Designing a minibinder against a DUF2531 domain-containing protein

The target is a DUF2531 domain-containing protein from Enterobacterales: MKKRAILTIATIGYLSYLQLFASQNLPMPSAQAEPLINPHLGTLCKAAAAISFGRNFKIMQLDKVDEQGVAWVHYLRPSDHSRWAVRCRLQGDRVIWMSDNPDSSGRWRDGPEDEKLTWQIRNDKLTMKLTYPDGSGDEQTFRLE

The starting binder is: MAGLTKEEENEYVFDKIEDLKARFRAAGTPFDERLAILREFLSGVEDPARRSYFLRIGEDMFEPRQ

Predicted structure:
């Protein structure tokens, strides 16, 4: 009784239960749900880490994008190969990140005194802008592949 | 820092933050001392907005878990 397609096996009562369950799985009268996770989130998180830490984009590694819309990125520090990690999520055109290293606060950097990382994608070009609370900042561009 | 672009300064400062975190963990340095040491290092960063940014990174990166 291990296969999902075979979950309809058993008694007629069991099949009626599954038919009711499948009927409840019919699309709602409204439109299909839109995907909630930006397909570029992983690349955006790599770019956010690169501009924030002054590390080459190419050393950033995406570990996963989870079902909650969080990207998990790490890099190996060039000098000693230690692992440095962040998590990212999106809030509109902003990338919000936090440290994912041991002995870190685990605070999302989304407060008014935190830097703002804003992104724009046009064609195959990603622009990431880092803005401090006083309005000054920096930006880098990355080629989407 | 004298003669560095913002990108070069980020790399330089974050490399130091990474080194400090490892050293603080090994030594068991108290949190307030960790920040004081970082603040002294950051005195070489002339832009106050960037000094504040780096210090707030240290606050998140250096906090010992409970």
């Amino acid at each position: 009784m291990k296969k999902r397609a075979i979950l309809t096996i058993a008694t007629i009562g069991y099949l009626s239960y599954l038919q009711l369950f499948a009927s409840q799985n019919l699309p709602m009268p409204s439109a299909q749900a839109e995907p909630l996770i930006n397909p570029h989130l992983g690349t955006l998180c790599k770019a956010a880490a690169a501009i924030s830490f002054g590390r080459n984009f190419k050393i950033m590694q995406l570990d996963k994008v989870d079902e909650q819309g969080v990207a998990w990125v790490h890099y190996l520090r060039p000098s000693d190969h230690s692992r440095w990690a962040v998590r990212c999520r999106l809030q509109g055109d902003r990338v919000i990140w936090m440290s994912d290293n041991p002995d870190s606060s685990g605070r999302w950097r989304d407060g008014p005194e935190d830097e703002k990382l804003t992104w724009q994608i046009r064609n195959d070009k990603l622009t990431m802008k880092l803005t401090y609370p006083d309005g000054s900042g920096d930006e880098q561009t990355f080629r989407l592949e | 820092m004298a003669g560095l672009t913002k990108e070069e300064e980020n790399e330089y400062v974050f490399d130091k933050i990474e080194d400090l975190k490892a050293r603080f963990r090994a030594a068991g340095t108290p949190f307030d001392e960790r920040l004081a040491i970082l603040r002294e290092f950051l005195s070489g960063v002339e832009d106050p907005a960037r000094r504040s940014y780096f210090l707030r990174i240290g606050e998140d990166m250096f906090e010992p878990r409970q």

All structures and effects on binding described here are computed, not measured.

The first mutant carries F14M, in helix 1 of the binder. The predicted consequence is stronger binding than the starting design. The ring of F14 lies against target S52 and F53, whereas methionine touches only F53. Elsewhere, binder Y53 gains contact with target L130, and binder E63 forms a backbone hydrogen bond with target S105. A slimmer side chain may let the rest of the binder settle more comfortably. This mutant becomes the incumbent, the best design so far and the one on which the next edit is made.

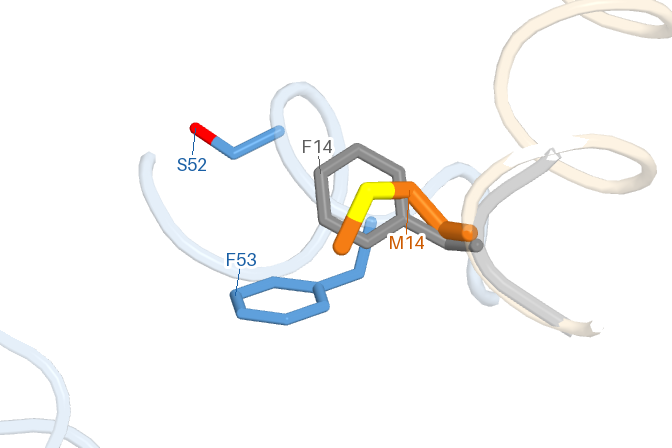
F14M, with the old side chain in gray, the new one in orange, and target S52 and F53 in blue. These views use one predicted model apiece and draw its polar contacts as dashes; the description keeps to bonds found in a majority of the models.

Under R25K, farther along helix 1, modelled binding is far worse than the incumbent's. Arginine forms a salt bridge with target D103, and so does lysine. Hydrogen bonds from binder K21 and E63 to the same target loop disappear, but the contacts do not readily explain so large a loss. R25 stays.

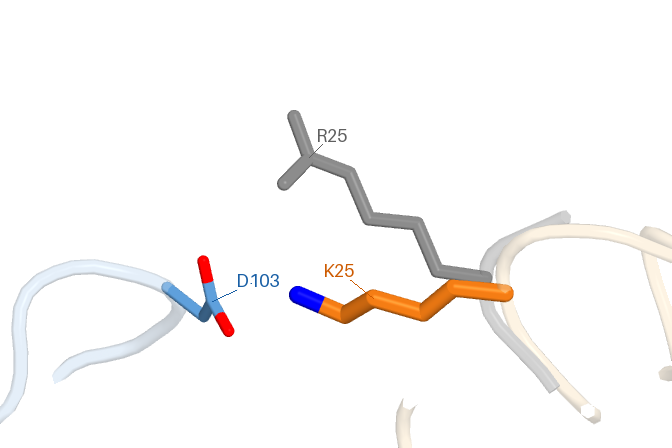
R25K beside target D103, with the old binder laid onto the new pose.

The R25Y mutant is predicted to keep about the binding strength of the incumbent. Tyrosine gives up the salt bridge and simply rests against target D103. Since lysine keeps the charge and fares much worse, charge alone does not seem to decide this position. The edit is not adopted.

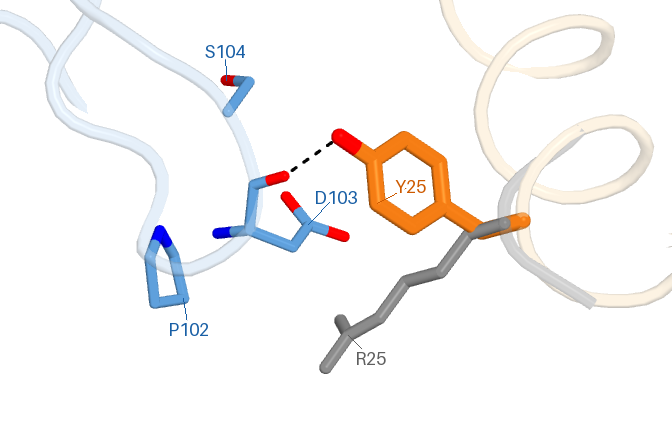
R25Y with target P102, D103 and S104.

Here is what A22I, also in helix 1, does to this binder: it raises predicted affinity. Alanine makes no lasting contact with the target, while isoleucine reaches W84, a tryptophan on a target strand that binder E18, K21 and M61 also touch. Covering more of this ring with a nonpolar side chain probably accounts for the gain. A22I joins F14M in the incumbent.

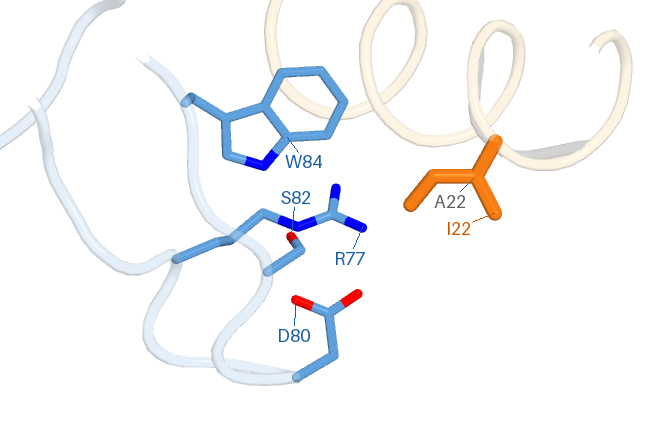
A22I with target R77, D80, S82 and W84.

For binding to the target, N10T in helix 1 is computed to be beneficial. Asparagine hydrogen bonds to the backbone of target I51; threonine instead sits against target F53 and G54. Binder D60 also gains hydrogen bonds to target S105. The close fit of a compact side chain may be worth more than a hydrogen bond for which water competes. The incumbent now carries N10T, F14M and A22I.

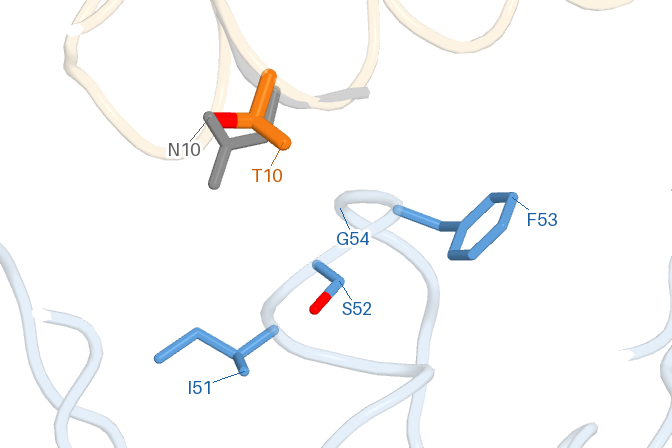
N10T with target I51, S52, F53 and G54.

The expected consequence of M14T is binding preserved at about the incumbent's level. Threonine keeps methionine's contact with target F53 and adds a hydrogen bond to its backbone, while binder D60 loses its hydrogen bonds to target S105. That both side chains serve suggests that the benefit of F14M comes from removing the bulky ring. M14 is retained.

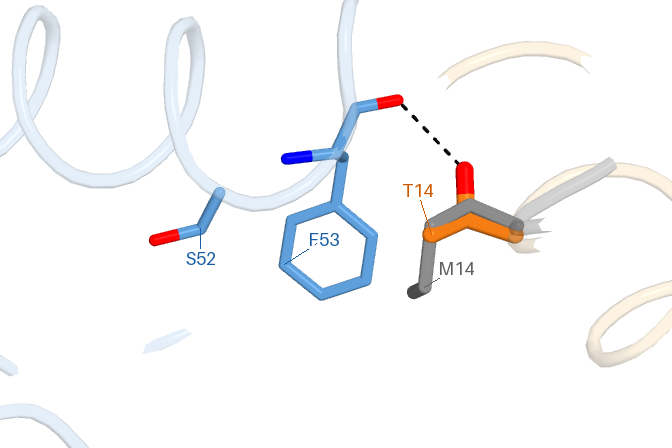
M14T with target S52 and F53.

Under E11R, a charge reversal in helix 1, predicted binding is essentially unaffected. Glutamate touches target G54 and pairs with target R55, and arginine keeps only the G54 contact. This salt bridge apparently contributes little, as is common for charge pairs open to water. The incumbent keeps E11.

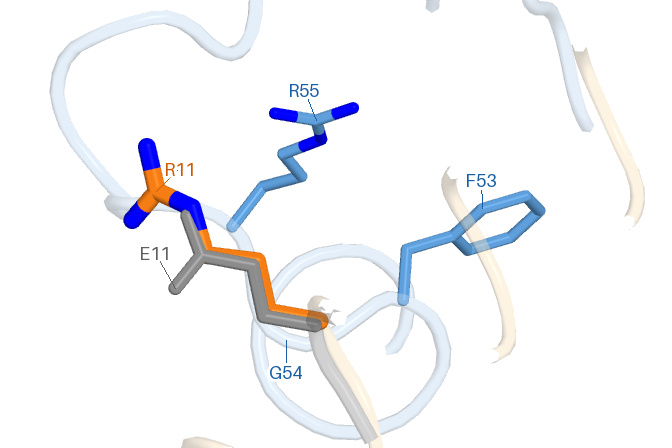
E11R with target F53, G54 and R55.

The interaction made by the D19W mutant is predicted to lose a great deal of strength against the incumbent. D19, in helix 1, forms a salt bridge with target R77. With tryptophan there, the binder cannot be placed reliably on the target, so its new contacts are unknown. Lost charge and added bulk are both plausible causes, and the edit is dropped.

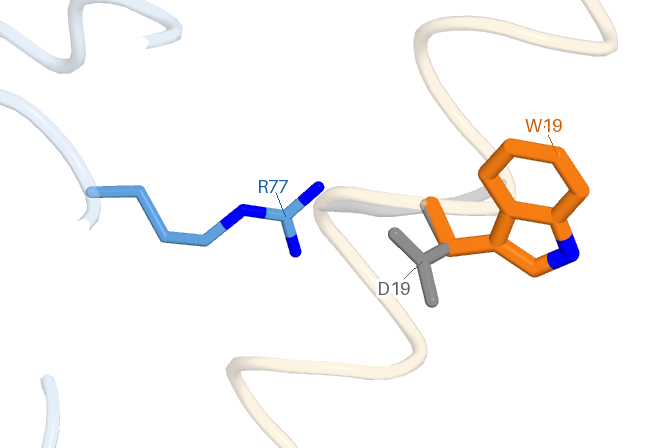
D19W beside target R77, with the mutant laid onto the incumbent's pose.

In helix 3, A49Q leaves computed affinity roughly unchanged. Alanine lies against target Y132, and glutamine keeps that contact while extending to target D134. Binder K21 meanwhile trades its hydrogen bonds to the target backbone for a salt bridge with target D103. The longer reach brings no clear advantage, so A49 stays.

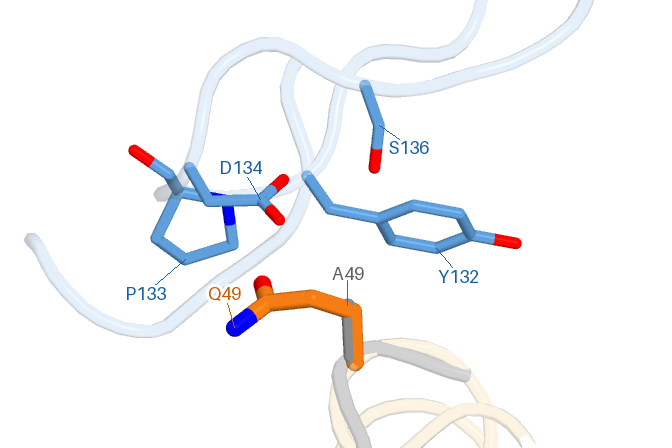
A49Q with target Y132, P133, D134 and S136.

For predicted binding, E18D in helix 1 is strongly detrimental. Glutamate forms salt bridges with target R55 and R77, hydrogen bonds to target Y75 and leans on target W84. Aspartate, one methylene shorter, keeps the salt bridges but loses the bond to Y75, and binder I22 comes away from W84. The site appears to need glutamate's length, for which the same charge is no substitute. E18 remains.

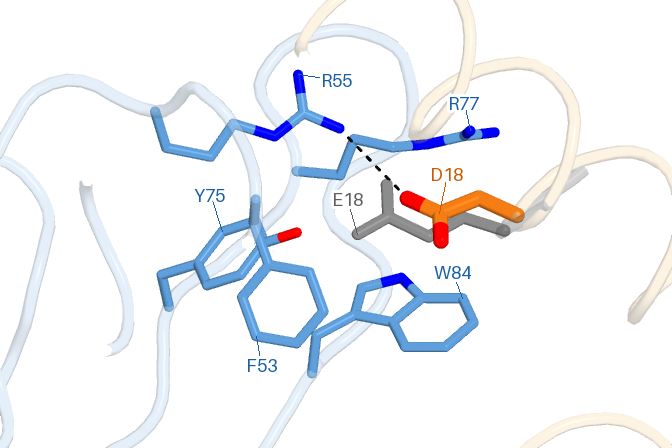
E18D with target F53, R55, Y75, R77 and W84.

The modelled consequence of A49H is binding much like the incumbent's. Histidine keeps the contact with target Y132 and adds a hydrogen bond to target D134. As with glutamine, reaching this loop seems to earn little, perhaps because the new contact only replaces one with water. The edit is not carried forward.

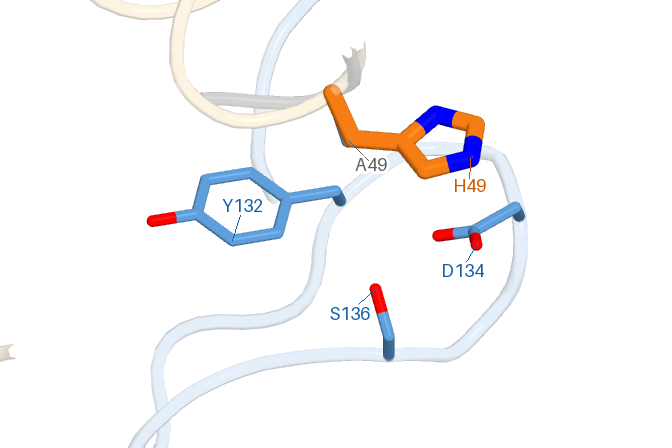
A49H with target Y132, D134 and S136.

Under E18K, binding is expected to be far worse. Lysine still lies against target R77 and W84 and finds the backbone of target R83, but glutamate's salt bridges and its hydrogen bond to target Y75 are gone. A positive charge is probably unwelcome among these arginines. Both edits at position 18 also separate binder I22 from W84, which suggests that glutamate helps seat this part of the helix. The incumbent stands.

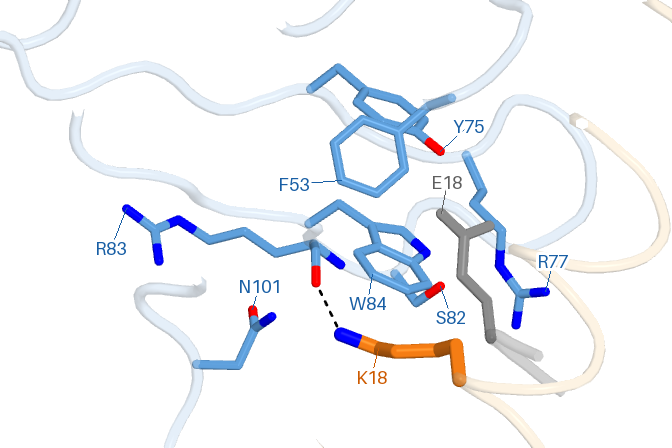
E18K with nearby target residues, including Y75, R77, R83 and W84.

What I57V does in helix 3 is to leave predicted affinity about where it was. Isoleucine and valine both rest on target W97, so the smaller branched side chain seems sufficient for this nonpolar contact. With no clear gain, I57 is kept.

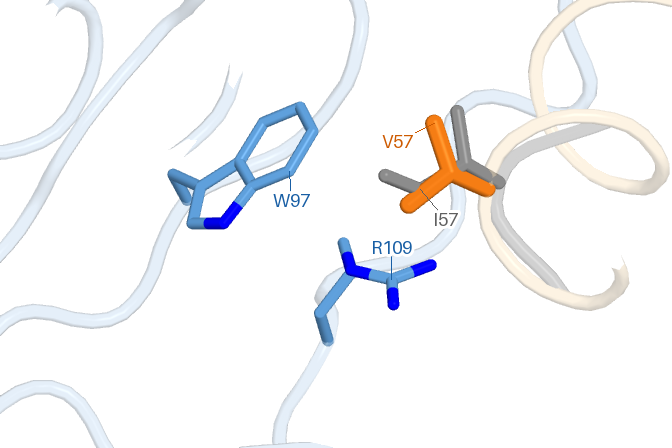
I57V with target W97 and R109.

For binding to the target, E63H in the loop after helix 3 is computed to be neutral. A backbone hydrogen bond moves from target S104 to D103, and contact with target S105 persists. Such bonds need no particular side chain, which may explain the tolerance. The salt bridges of binder E11 and D19 also lapse, hinting that the cost of D19W involves more than its lost bridge. E63 stays.

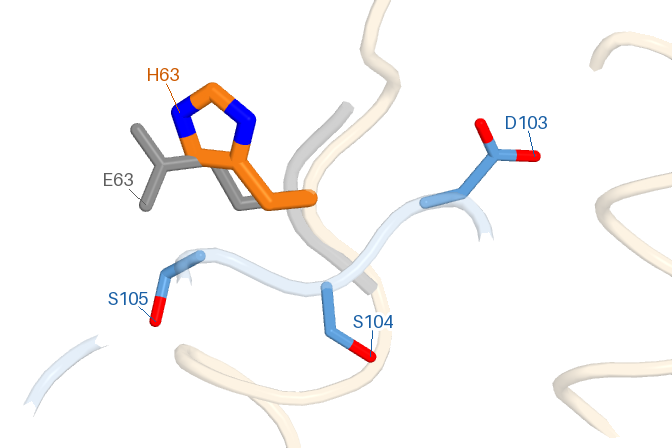
E63H with target D103, S104 and S105.

The predicted consequence of R50M, in helix 3, is greatly weakened binding. Arginine both lies against target Y132 and hydrogen bonds to it, whereas methionine holds no stable contact. The binder shifts, and T10, E11 and K21 on its first helix all lose interactions. R50 therefore looks like an anchor for the whole pose, and it is retained.

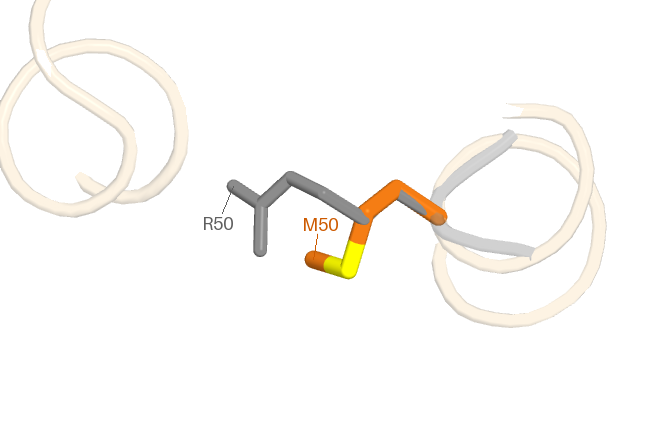
R50M, with the old binder laid onto the new pose.

Under E7T, early in helix 1, modelled binding is about the same as the incumbent's. Glutamate only grazes target Q140, and threonine has similarly faint contact with target G54, D138 and Q140. The position seems too peripheral for this edit to matter, and E7 remains.

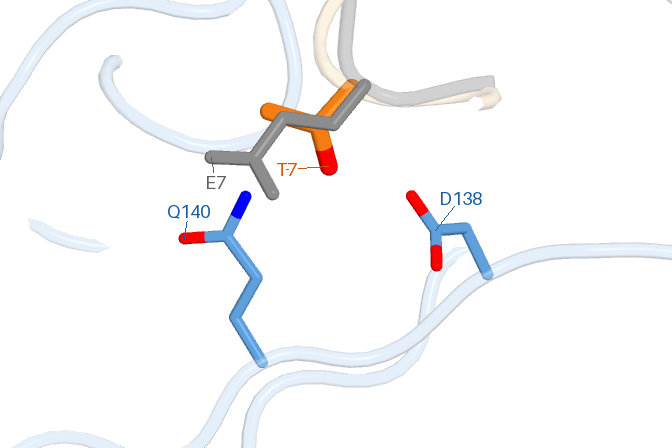
E7T with target D138 and Q140.

The interaction made by the Y53H mutant is expected to match the incumbent's closely. In helix 3, tyrosine hydrogen bonds to the backbone of target S52 and contacts target E115, L130 and Y132. Histidine keeps only E115 and Y132, so a ring against those residues may be enough. The edit is not adopted.

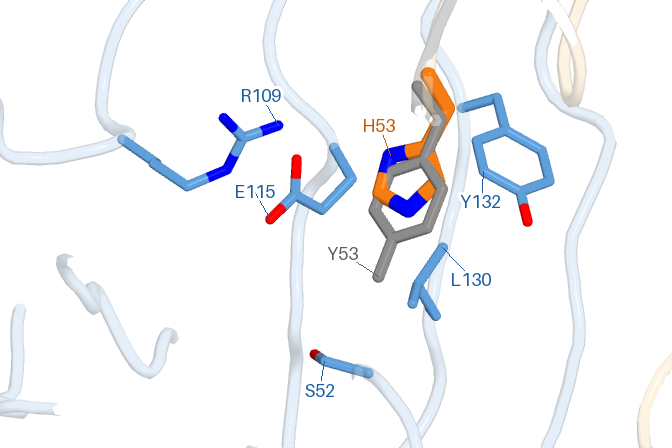
Y53H with target S52, R109, E115, L130 and Y132.

Here is what F62L, at the end of helix 3, does: it lowers predicted affinity. Phenylalanine merely brushes target D103, and leucine makes no consistent contact, so direct interactions explain little. Binder D60 loses its hydrogen bonds to target S105, but that also happens with the neutral M14T. The ring may instead support the binder's own shape. F62 stays.

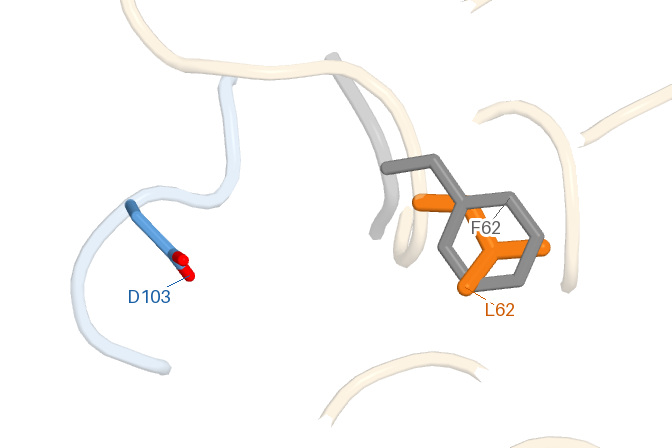
F62L beside target D103.

The best design overall carries N10T, F14M and A22I. It is predicted to bind far better than the starting design, and its interface is modelled with confidence. Its sequence is: MAGLTKEEETEYVMDKIEDLKIRFRAAGTPFDERLAILREFLSGVEDPARRSYFLRIGEDMFEPRQ

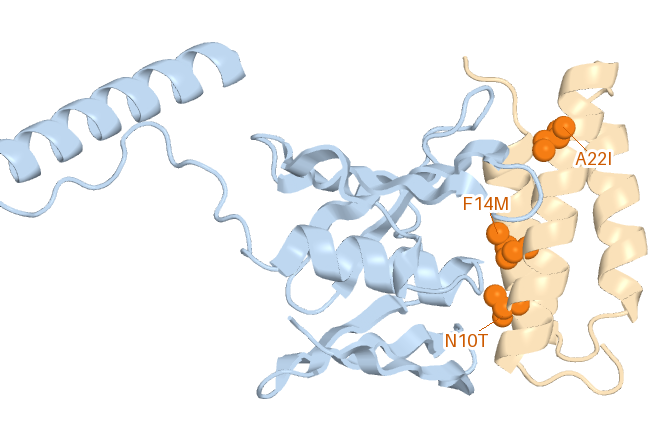
The final complex, with the target in pale blue, the binder in pale orange, and the side chains changed by N10T, F14M and A22I as orange spheres.

Against this target, the predictions favor an interface carried by binder helices 1 and 3. On helix 1 they favor a compact threonine at 10 and methionine or threonine at 14, both against target F53, and a nonpolar side chain at 22 long enough to reach target W84. Glutamate is preferred at 18, where it reaches target Y75 and joins binder D15 and D19 in facing the basic patch of target R55 and R77. Position 25 accepts arginine or tyrosine beside target D103.

On helix 3 they favor arginine at 50 against target Y132 and phenylalanine at 62, and accept tyrosine or histidine at 53 and isoleucine or valine at 57. Binder D60 pairs with target R107 and R109, although no mutant tests it. Binder positions 7, 11, 49 and 63 tolerate the edits tried without clear gain. The predictions argue against phenylalanine at 14, a shorter or positive side chain at 18, tryptophan at 19, lysine at 25, methionine at 50 and leucine at 62.